User: Here is the target, a DUF2158 domain-containing protein from Burkholderiales: MAIKLAVGDVVELKSGGPLLTVVKDRVEQGSKFVQVAWFDGAAVLKQEVLPKDSLQVKGVKPSPEGAAVPTAE

And here is the starting nanobody: QVQLQESGGGLVQAGGSLRLSCAVSGSDFRILAEGWYRQAPGKQREFVASIYVNGRIGYRDSVKGRFTISRDNAKNTVYLQMNSLKPEDTAVYYCNALVLDVLDGDEIYDYWGQGTQVTVSS

The two are predicted to dock like this:
Amino acid sequence: MAIKLAVGDVVELKSGGPLLTVVKDRVEQGSKFVQVAWFDGAAVLKQEVLPKDSLQVKGVKPSPEGAAVPTAE
Amino acid sequence: QVQLQESGGGLVQAGGSLRLSCAVSGSDFRILAEGWYRQAPGKQREFVASIYVNGRIGYRDSVKGRFTISRDNAKNTVYLQMNSLKPEDTAVYYCNALVLDVLDGDEIYDYWGQGTQVTVSS
Repeated sequence: MAIKLAVGDVVELKSGGPLLTVVKDRVEQGSKFVQVAWFDGAAVLKQEVLPKDSLQVKGVKPSPEGAAVPTAE
Repeated sequence: QVQLQESGGGLVQAGGSLRLSCAVSGSDFRILAEGWYRQAPGKQREFVASIYVNGRIGYRDSVKGRFTISRDNAKNTVYLQMNSLKPEDTAVYYCNALVLDVLDGDEIYDYWGQGTQVTVSS
């Protein structure tokens, strides 16, 4: 069963990296893919279509004050 | 289309506080994420804080515990409460938004405000 992702979900690559926002859950590449977006270290908007199986969900977590999430390359 | 308007900048002494606001206006859009960035003269624009539509929040390490991002969904307004300000926090602060435009084929856009100056004197 493939991971279920919806627009607005926050994910990251299972291998690590920046937080990604799911921006499109129906893509031409098929139902096993989603489109994600993020801002890179230069604050430039990036988008990619990625396999759902490469991603893990980062749900809502009440951040203790000051949890760091710097933009990554 | 979407417009962002920052307010709340100014001159403050070290140790002081400011609250920045970023009002988002427009129609037929869905905000997926909002954030604050800053740029000092001669430096690259850098991340400060982010808030995602799912409620997740992030901070630059150097502002953790001093800055708090929040959102009032009814007003489409994002805030940055800045406490314990230091001279090194001096910069132009920009808000941005990652927006889904539901009338334009669900296209994704980034929008930025014009910036508001924050100056922290020693």

Where does it sit?

Advisor: It sits on a largely hydrophobic face of the target's strands, including Val10, Thr21, Val23, Ala37, Phe39 and Leu45, bordered by loop residues such as Val7, Leu19 and Lys58. Numbering is sequential along each chain, not by an antibody scheme. All structures and binding effects here are computed, not measured.

User: Is the variant with R56M and Y59E a stronger binder?

Advisor: Yes, it is predicted to be stronger, and becomes the incumbent. In CDR2, Arg56 puts a positive charge near the target's Lys58. Met56 gives up a hydrogen bond to the backbone of target Gly59, but removes that charge and packs against target Val10, Leu19, Lys58 and Gly59. The binder's Tyr59 only grazes the target, and Glu59 makes no lasting contact. Relieved repulsion is a plausible reason, though the pose also shifts and neither edit is isolated.

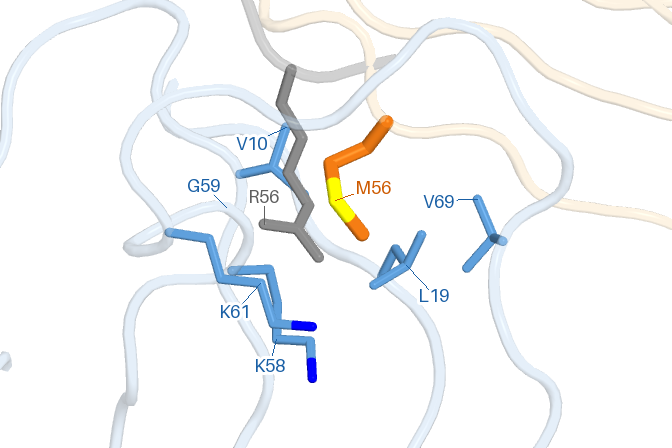
R56M near target Val10, Leu19, Lys58 and Gly59, with the old side chain gray, the new one orange and target residues blue. Here and below, any dashes link polar atoms that lie close in one sampled model; some don't hold up in repeat predictions, and the text doesn't count them.

User: If a variant with L32G, V53I and D106S were made, would it lose grip?

Advisor: Yes, its predicted grip loosens sharply, and no reliable pose emerges. Glycine removes the CDR1 side chain that covers target Val7, Thr21 and Val23. The binder's Val53 rests against target Gly8, while its Asp106 has no stable contact. Losing the leucine is my main suspect, but the edits come together.

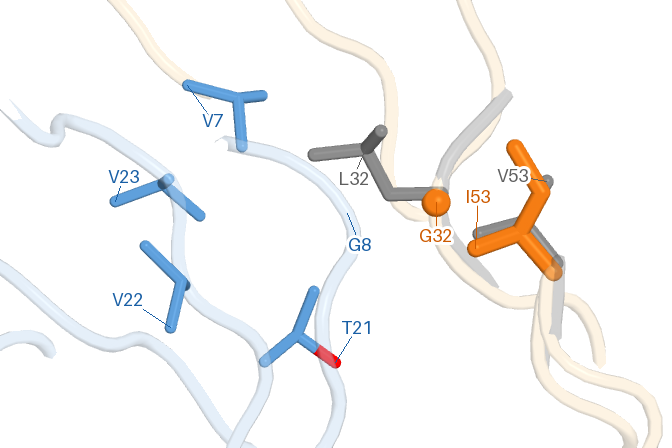
L32G and V53I, overlaid on the incumbent's pose, near target Val7, Gly8, Thr21 and Val23.

User: Before I put L100R on the order sheet, does it hurt binding?

Advisor: Yes, predicted binding suffers badly, leaving no trustworthy pose. Leu100 in CDR3 only brushes target Val7 and Val23, so lost contact explains little. Arginine may be unwelcome beside those valines, or may disturb the loop.

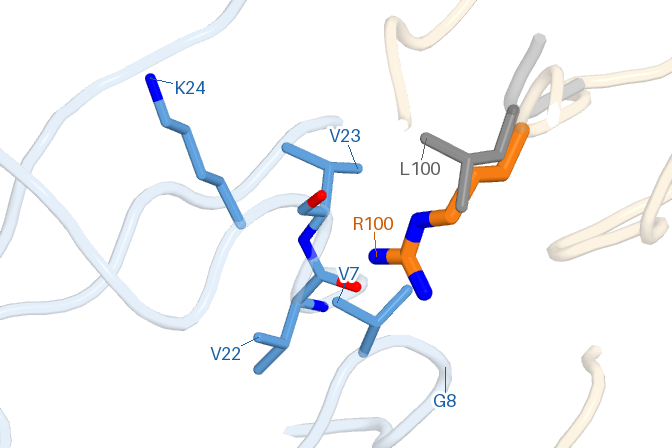
L100R, overlaid on the incumbent's pose, near target Val7, Val23 and Lys24.

User: Does L98H make this a better binder?

Advisor: No, it is predicted to be far worse, with its placement uncertain. Leu98 in CDR3 nestles among target Thr21, Ala37, Phe39 and Leu45. A polar, rigid histidine ring probably fits this greasy hollow poorly.

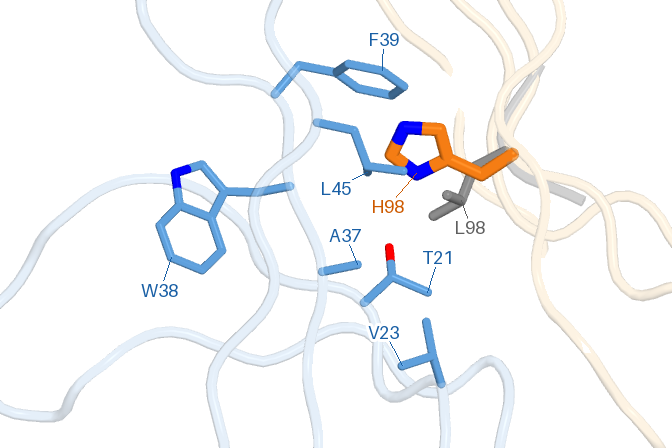
L98H, overlaid on the incumbent's pose, near target Thr21, Ala37, Phe39 and Leu45.

User: Do M56Q and I108G reduce affinity?

Advisor: Yes, predicted affinity falls steeply, and there is no dependable pose. Glutamine puts a polar amide where methionine meets target Val10 and Leu19. Glycine strips the CDR3 side chain lying against target Val23 and Gln47, and adds flexibility. Either could be responsible.

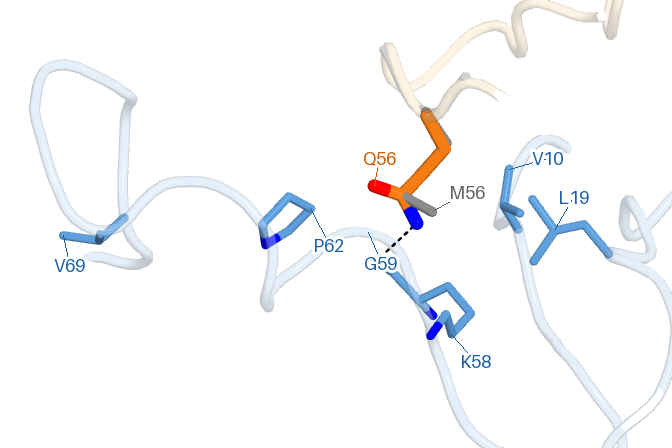
M56Q near target Val10, Leu19, Lys58 and Gly59.

User: Is the variant with only L32A a stronger binder?

Advisor: No, it is predicted to be much weaker, without a convincing pose. This isolates the binder's Leu32: a methyl group apparently cannot replace its reach across target Val7, Thr21 and Val23.

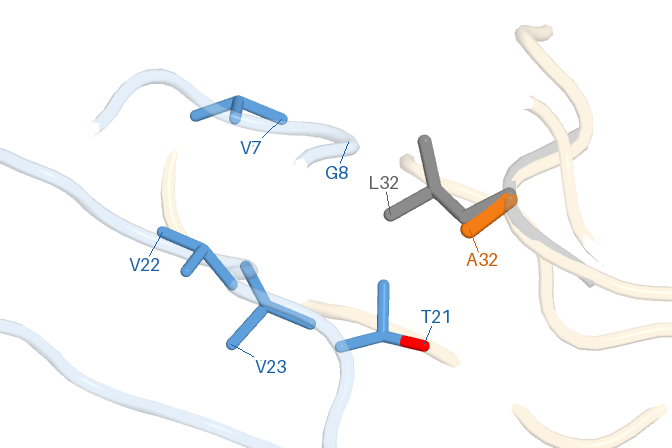
L32A, overlaid on the incumbent's pose, near target Val7, Thr21 and Val23.

User: Would a variant with A33L, V99A and D110A lose grip?

Advisor: No, its modelled grip tightens, making it the new incumbent. In CDR1, Ala33 merely grazes target Thr21, whereas Leu33 packs against target Phe39. In CDR3, Ala110 keeps aspartate's contacts with target Phe39 and Leu45 without the charge, and position 99 stays out of steady contact. The binder's Arg30 gains packing on target Val7, and its Asn96 on Phe39, while its Leu98 lets go of Thr21 and its Trp112 of Phe39. More nonpolar surroundings for Phe39 may explain the gain, but no single edit can take the credit.

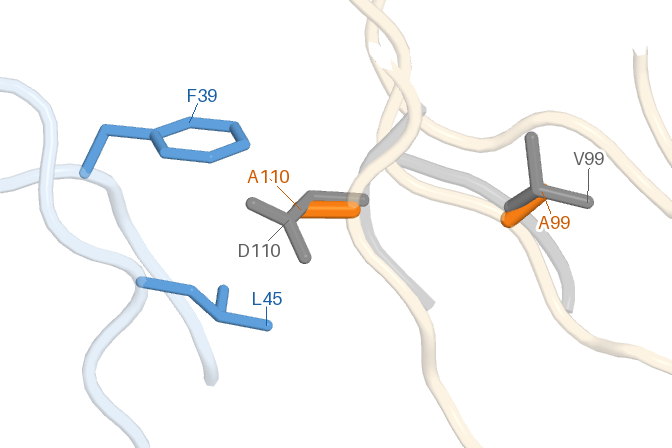
D110A and V99A, with target Phe39 and Leu45.

User: Before I order L32A with A97I, does the pair hurt binding?

Advisor: Yes, computed binding suffers greatly. Ala32 only skims target Thr21, abandoning Val7 and Val23. In CDR3, Ile97 gets no more from target Phe39 than alanine's faint touch. The binder's Leu100 picks up target Val23, but its Arg30 loses a hydrogen bond to the backbone of target Val7.

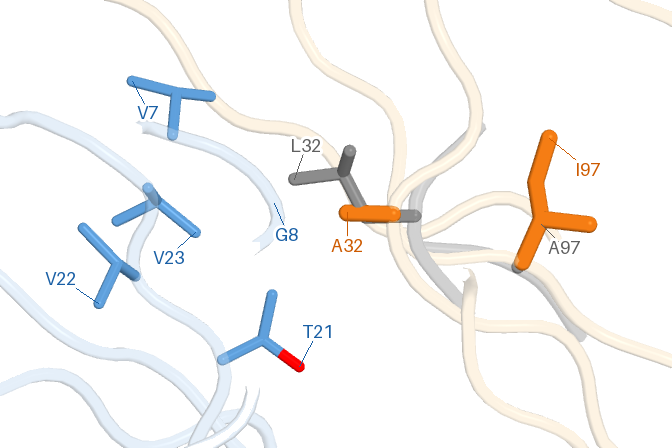
L32A and A97I, with target Val7, Thr21 and Val23.

User: Does L32A with A97Y make a better binder?

Advisor: No, a far worse one in the predictions, so the incumbent stays. Ala32 again just skims target Thr21, and even Tyr97 hardly reaches target Phe39. The binder's Leu100 gains target Val23, while its Leu98 loses Ala37. Neither larger residue at 97 makes up for shortening Leu32.

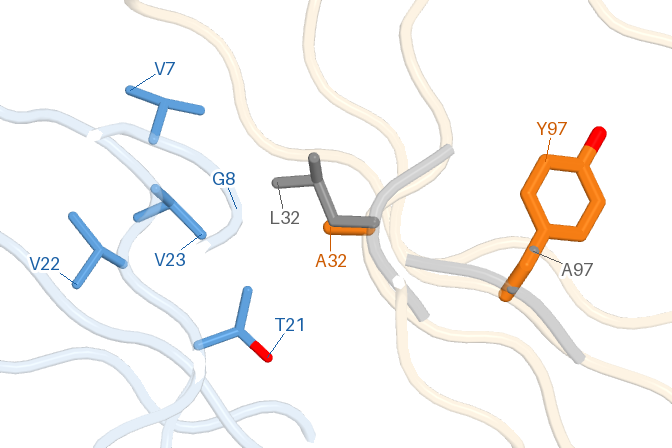
L32A and A97Y, with target Val7, Thr21 and Val23.

User: Does L98I reduce affinity?

Advisor: Yes, it reduces predicted affinity. Ile98 keeps leucine's contacts with target Ala37, Phe39 and Leu45 and adds Trp38, so the contacts don't explain the decline. Branching closer to the backbone may fit less comfortably.

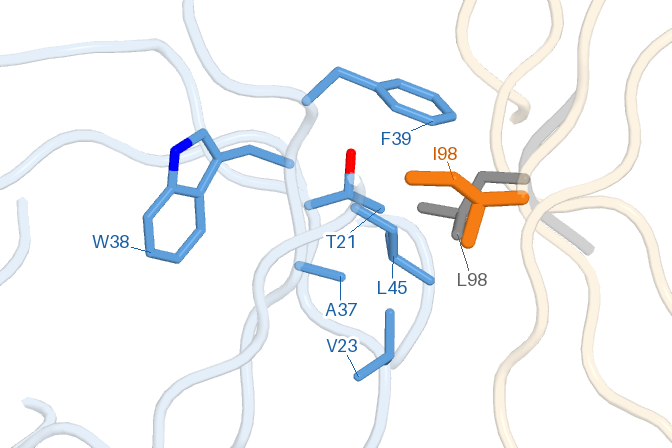
L98I near target Ala37, Trp38, Phe39 and Leu45.

User: Is the I108P variant a stronger binder?

Advisor: Yes, it is modelled as stronger and takes over as the incumbent. Pro108 keeps isoleucine's contact with target Val23 but drops Gln47. The binder's neighbouring Glu107 now forms a salt bridge with target Lys24, and its Leu98 regains target Thr21. Proline restricts the backbone, so it may hold CDR3 in a shape that suits those contacts.

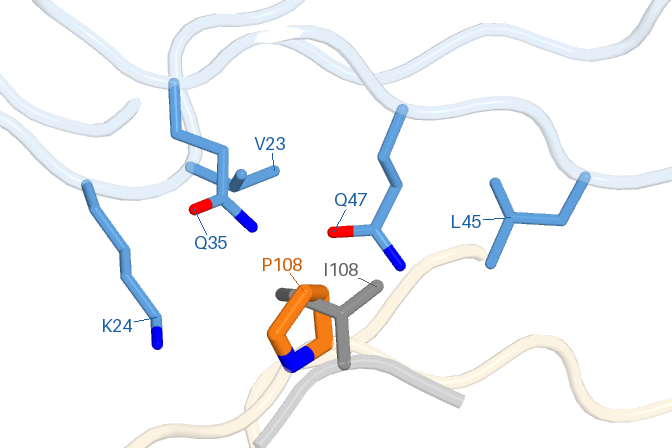
I108P near target Val23, Lys24 and Gln47.

User: Would a variant with N96E and P108Q lose grip?

Advisor: Yes, its expected grip loosens drastically, and its pose is unresolved. Glutamate brings a charge to where CDR3's Asn96 meets target Phe39, and glutamine replaces the proline ring on target Val23 with a flexible, polar side chain. Both could be costly.

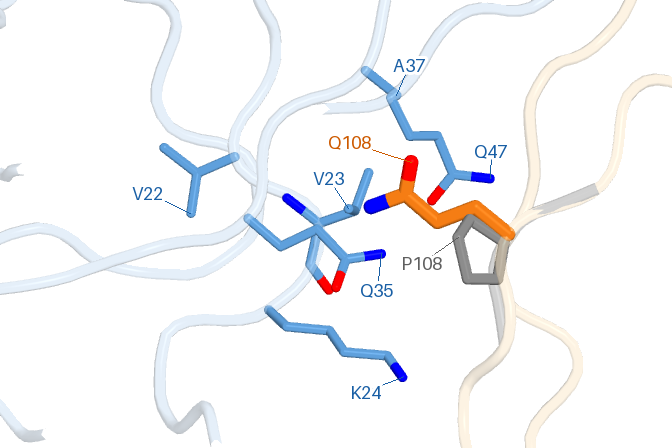
P108Q, overlaid on the incumbent's pose, near target Val23, Lys24 and Gln47.

User: Before L33K and I51E go on the order sheet, do they hurt binding?

Advisor: Yes, modelled binding suffers severely, with no credible pose. Lysine puts a charge where leucine packs against target Phe39. Ile51 in CDR2 has no lasting target contact, but this position usually faces the nanobody's core, so glutamate might unsettle the fold.

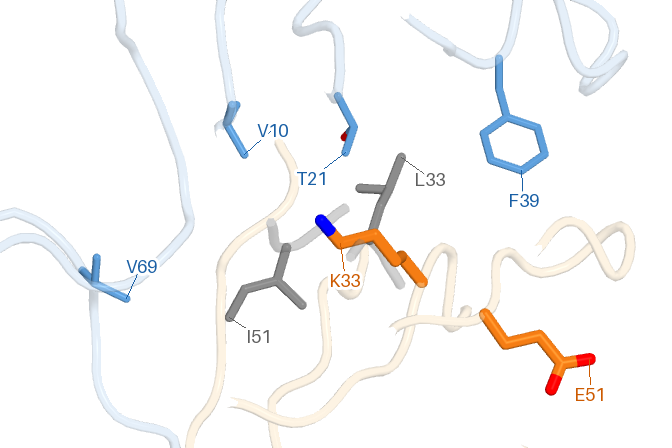
L33K and I51E, with target Val10, Thr21 and Phe39.

User: Do Y109L and A110D make a better binder?

Advisor: No, the prediction is far worse and gives no firm pose. Tyr109 in CDR3 only brushes target Leu45, while Asp110 returns a charge beside target Phe39 and Leu45. The starting design has a pose with that aspartate, so its new neighbours or the tyrosine's loss may matter too.

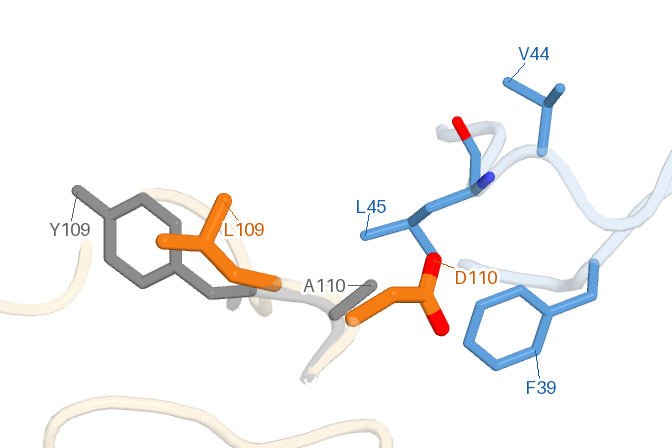
A110D and Y109L, overlaid on the incumbent's pose, near target Phe39 and Leu45.

User: Do V53S, M56L and L98M reduce affinity?

Advisor: Yes, computed affinity drops. Ser53 trades packing on target Gly8 for a hydrogen bond to its backbone. Leu56 keeps target Val10 and Lys58 but misses Leu19 and Gly59. Met98 exchanges target Thr21 for Trp38, and the binder's Leu32 slips off target Val7 and Val23. The new hydrogen bond seemingly cannot repay the lost packing.

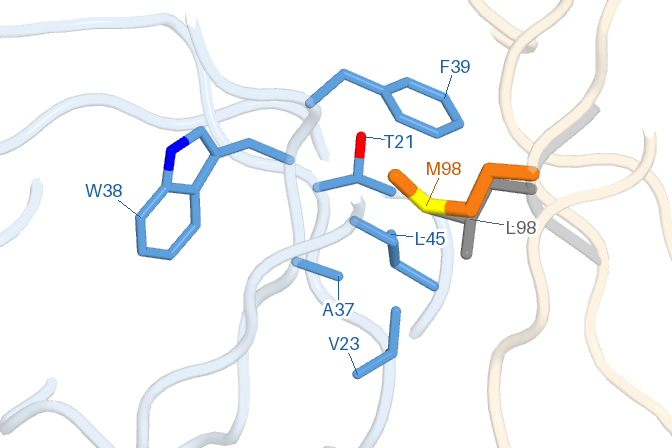
L98M near target Thr21, Ala37, Trp38, Phe39 and Leu45.

User: Is the variant with L33M and A110L a stronger binder?

Advisor: No, it is expected to be much weaker. Met33 still meets target Phe39, and Leu110 still meets Phe39 and Leu45, but the binder's Leu98 loses target Thr21, Ala37 and Phe39. The new side chains may crowd it out of its hollow.

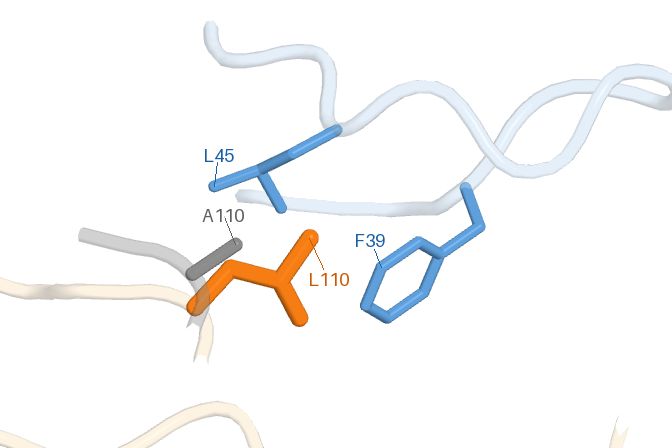
A110L near target Phe39 and Leu45.

User: Would a variant with I51V, G55T and L98F lose grip?

Advisor: Yes, its predicted grip loosens greatly, and no clear pose remains. Phenylalanine may be too bulky for leucine's place among target Thr21, Ala37, Phe39 and Leu45. Neither Ile51 nor Gly55 in CDR2 holds the target steadily, but replacing them could reshape that loop, so the cause stays open.

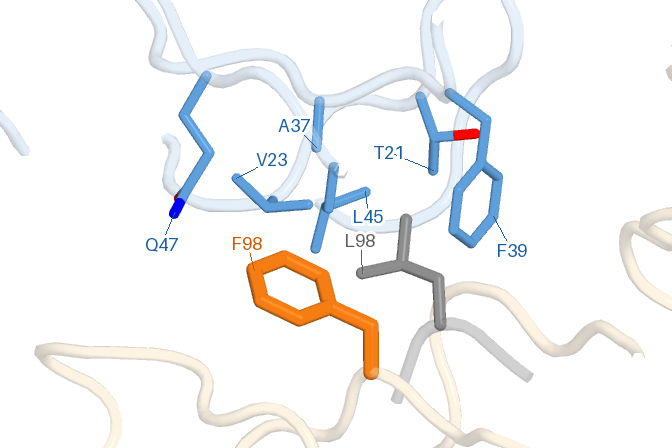
L98F, overlaid on the incumbent's pose, near target Thr21, Ala37, Phe39 and Leu45.

User: Which design is best overall?

Advisor: The incumbent carrying A33L, R56M, Y59E, V99A, I108P and D110A. It is predicted to bind far better than the start, with a confidently modelled interface. Its sequence is: QVQLQESGGGLVQAGGSLRLSCAVSGSDFRILLEGWYRQAPGKQREFVASIYVNGMIGERDSVKGRFTISRDNAKNTVYLQMNSLKPEDTAVYYCNALALDVLDGDEPYAYWGQGTQVTVSS

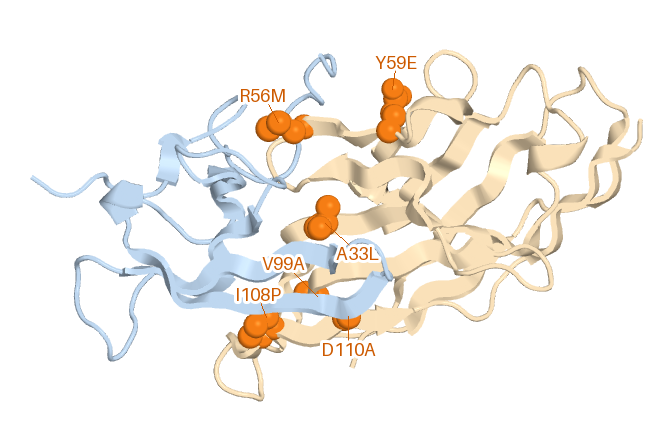
The whole final complex, with the target pale blue, the binder pale orange and side chains that differ from the start as orange spheres.

User: What does this target want from a binder?

Advisor: The predictions favor closely fitted nonpolar side chains. The best-supported anchors are the binder's Leu32, across target Val7, Thr21 and Val23, and its Leu98, among target Thr21, Ala37, Phe39 and Leu45. They also favor keeping Leu100 beside target Val23 and using proline at 108, which comes with the salt bridge from binder Glu107 to target Lys24.

With less certainty, because the edits come in groups, they favor a long, uncharged methionine at binder position 56 near target Val10, Leu19 and Lys58, and leucine at 33 with a small alanine at 110 around target Phe39.

They argue against shortening Leu32, replacing Leu98 even with its isomer, placing charges against the hydrophobic face, and adding bulk that may crowd Leu98.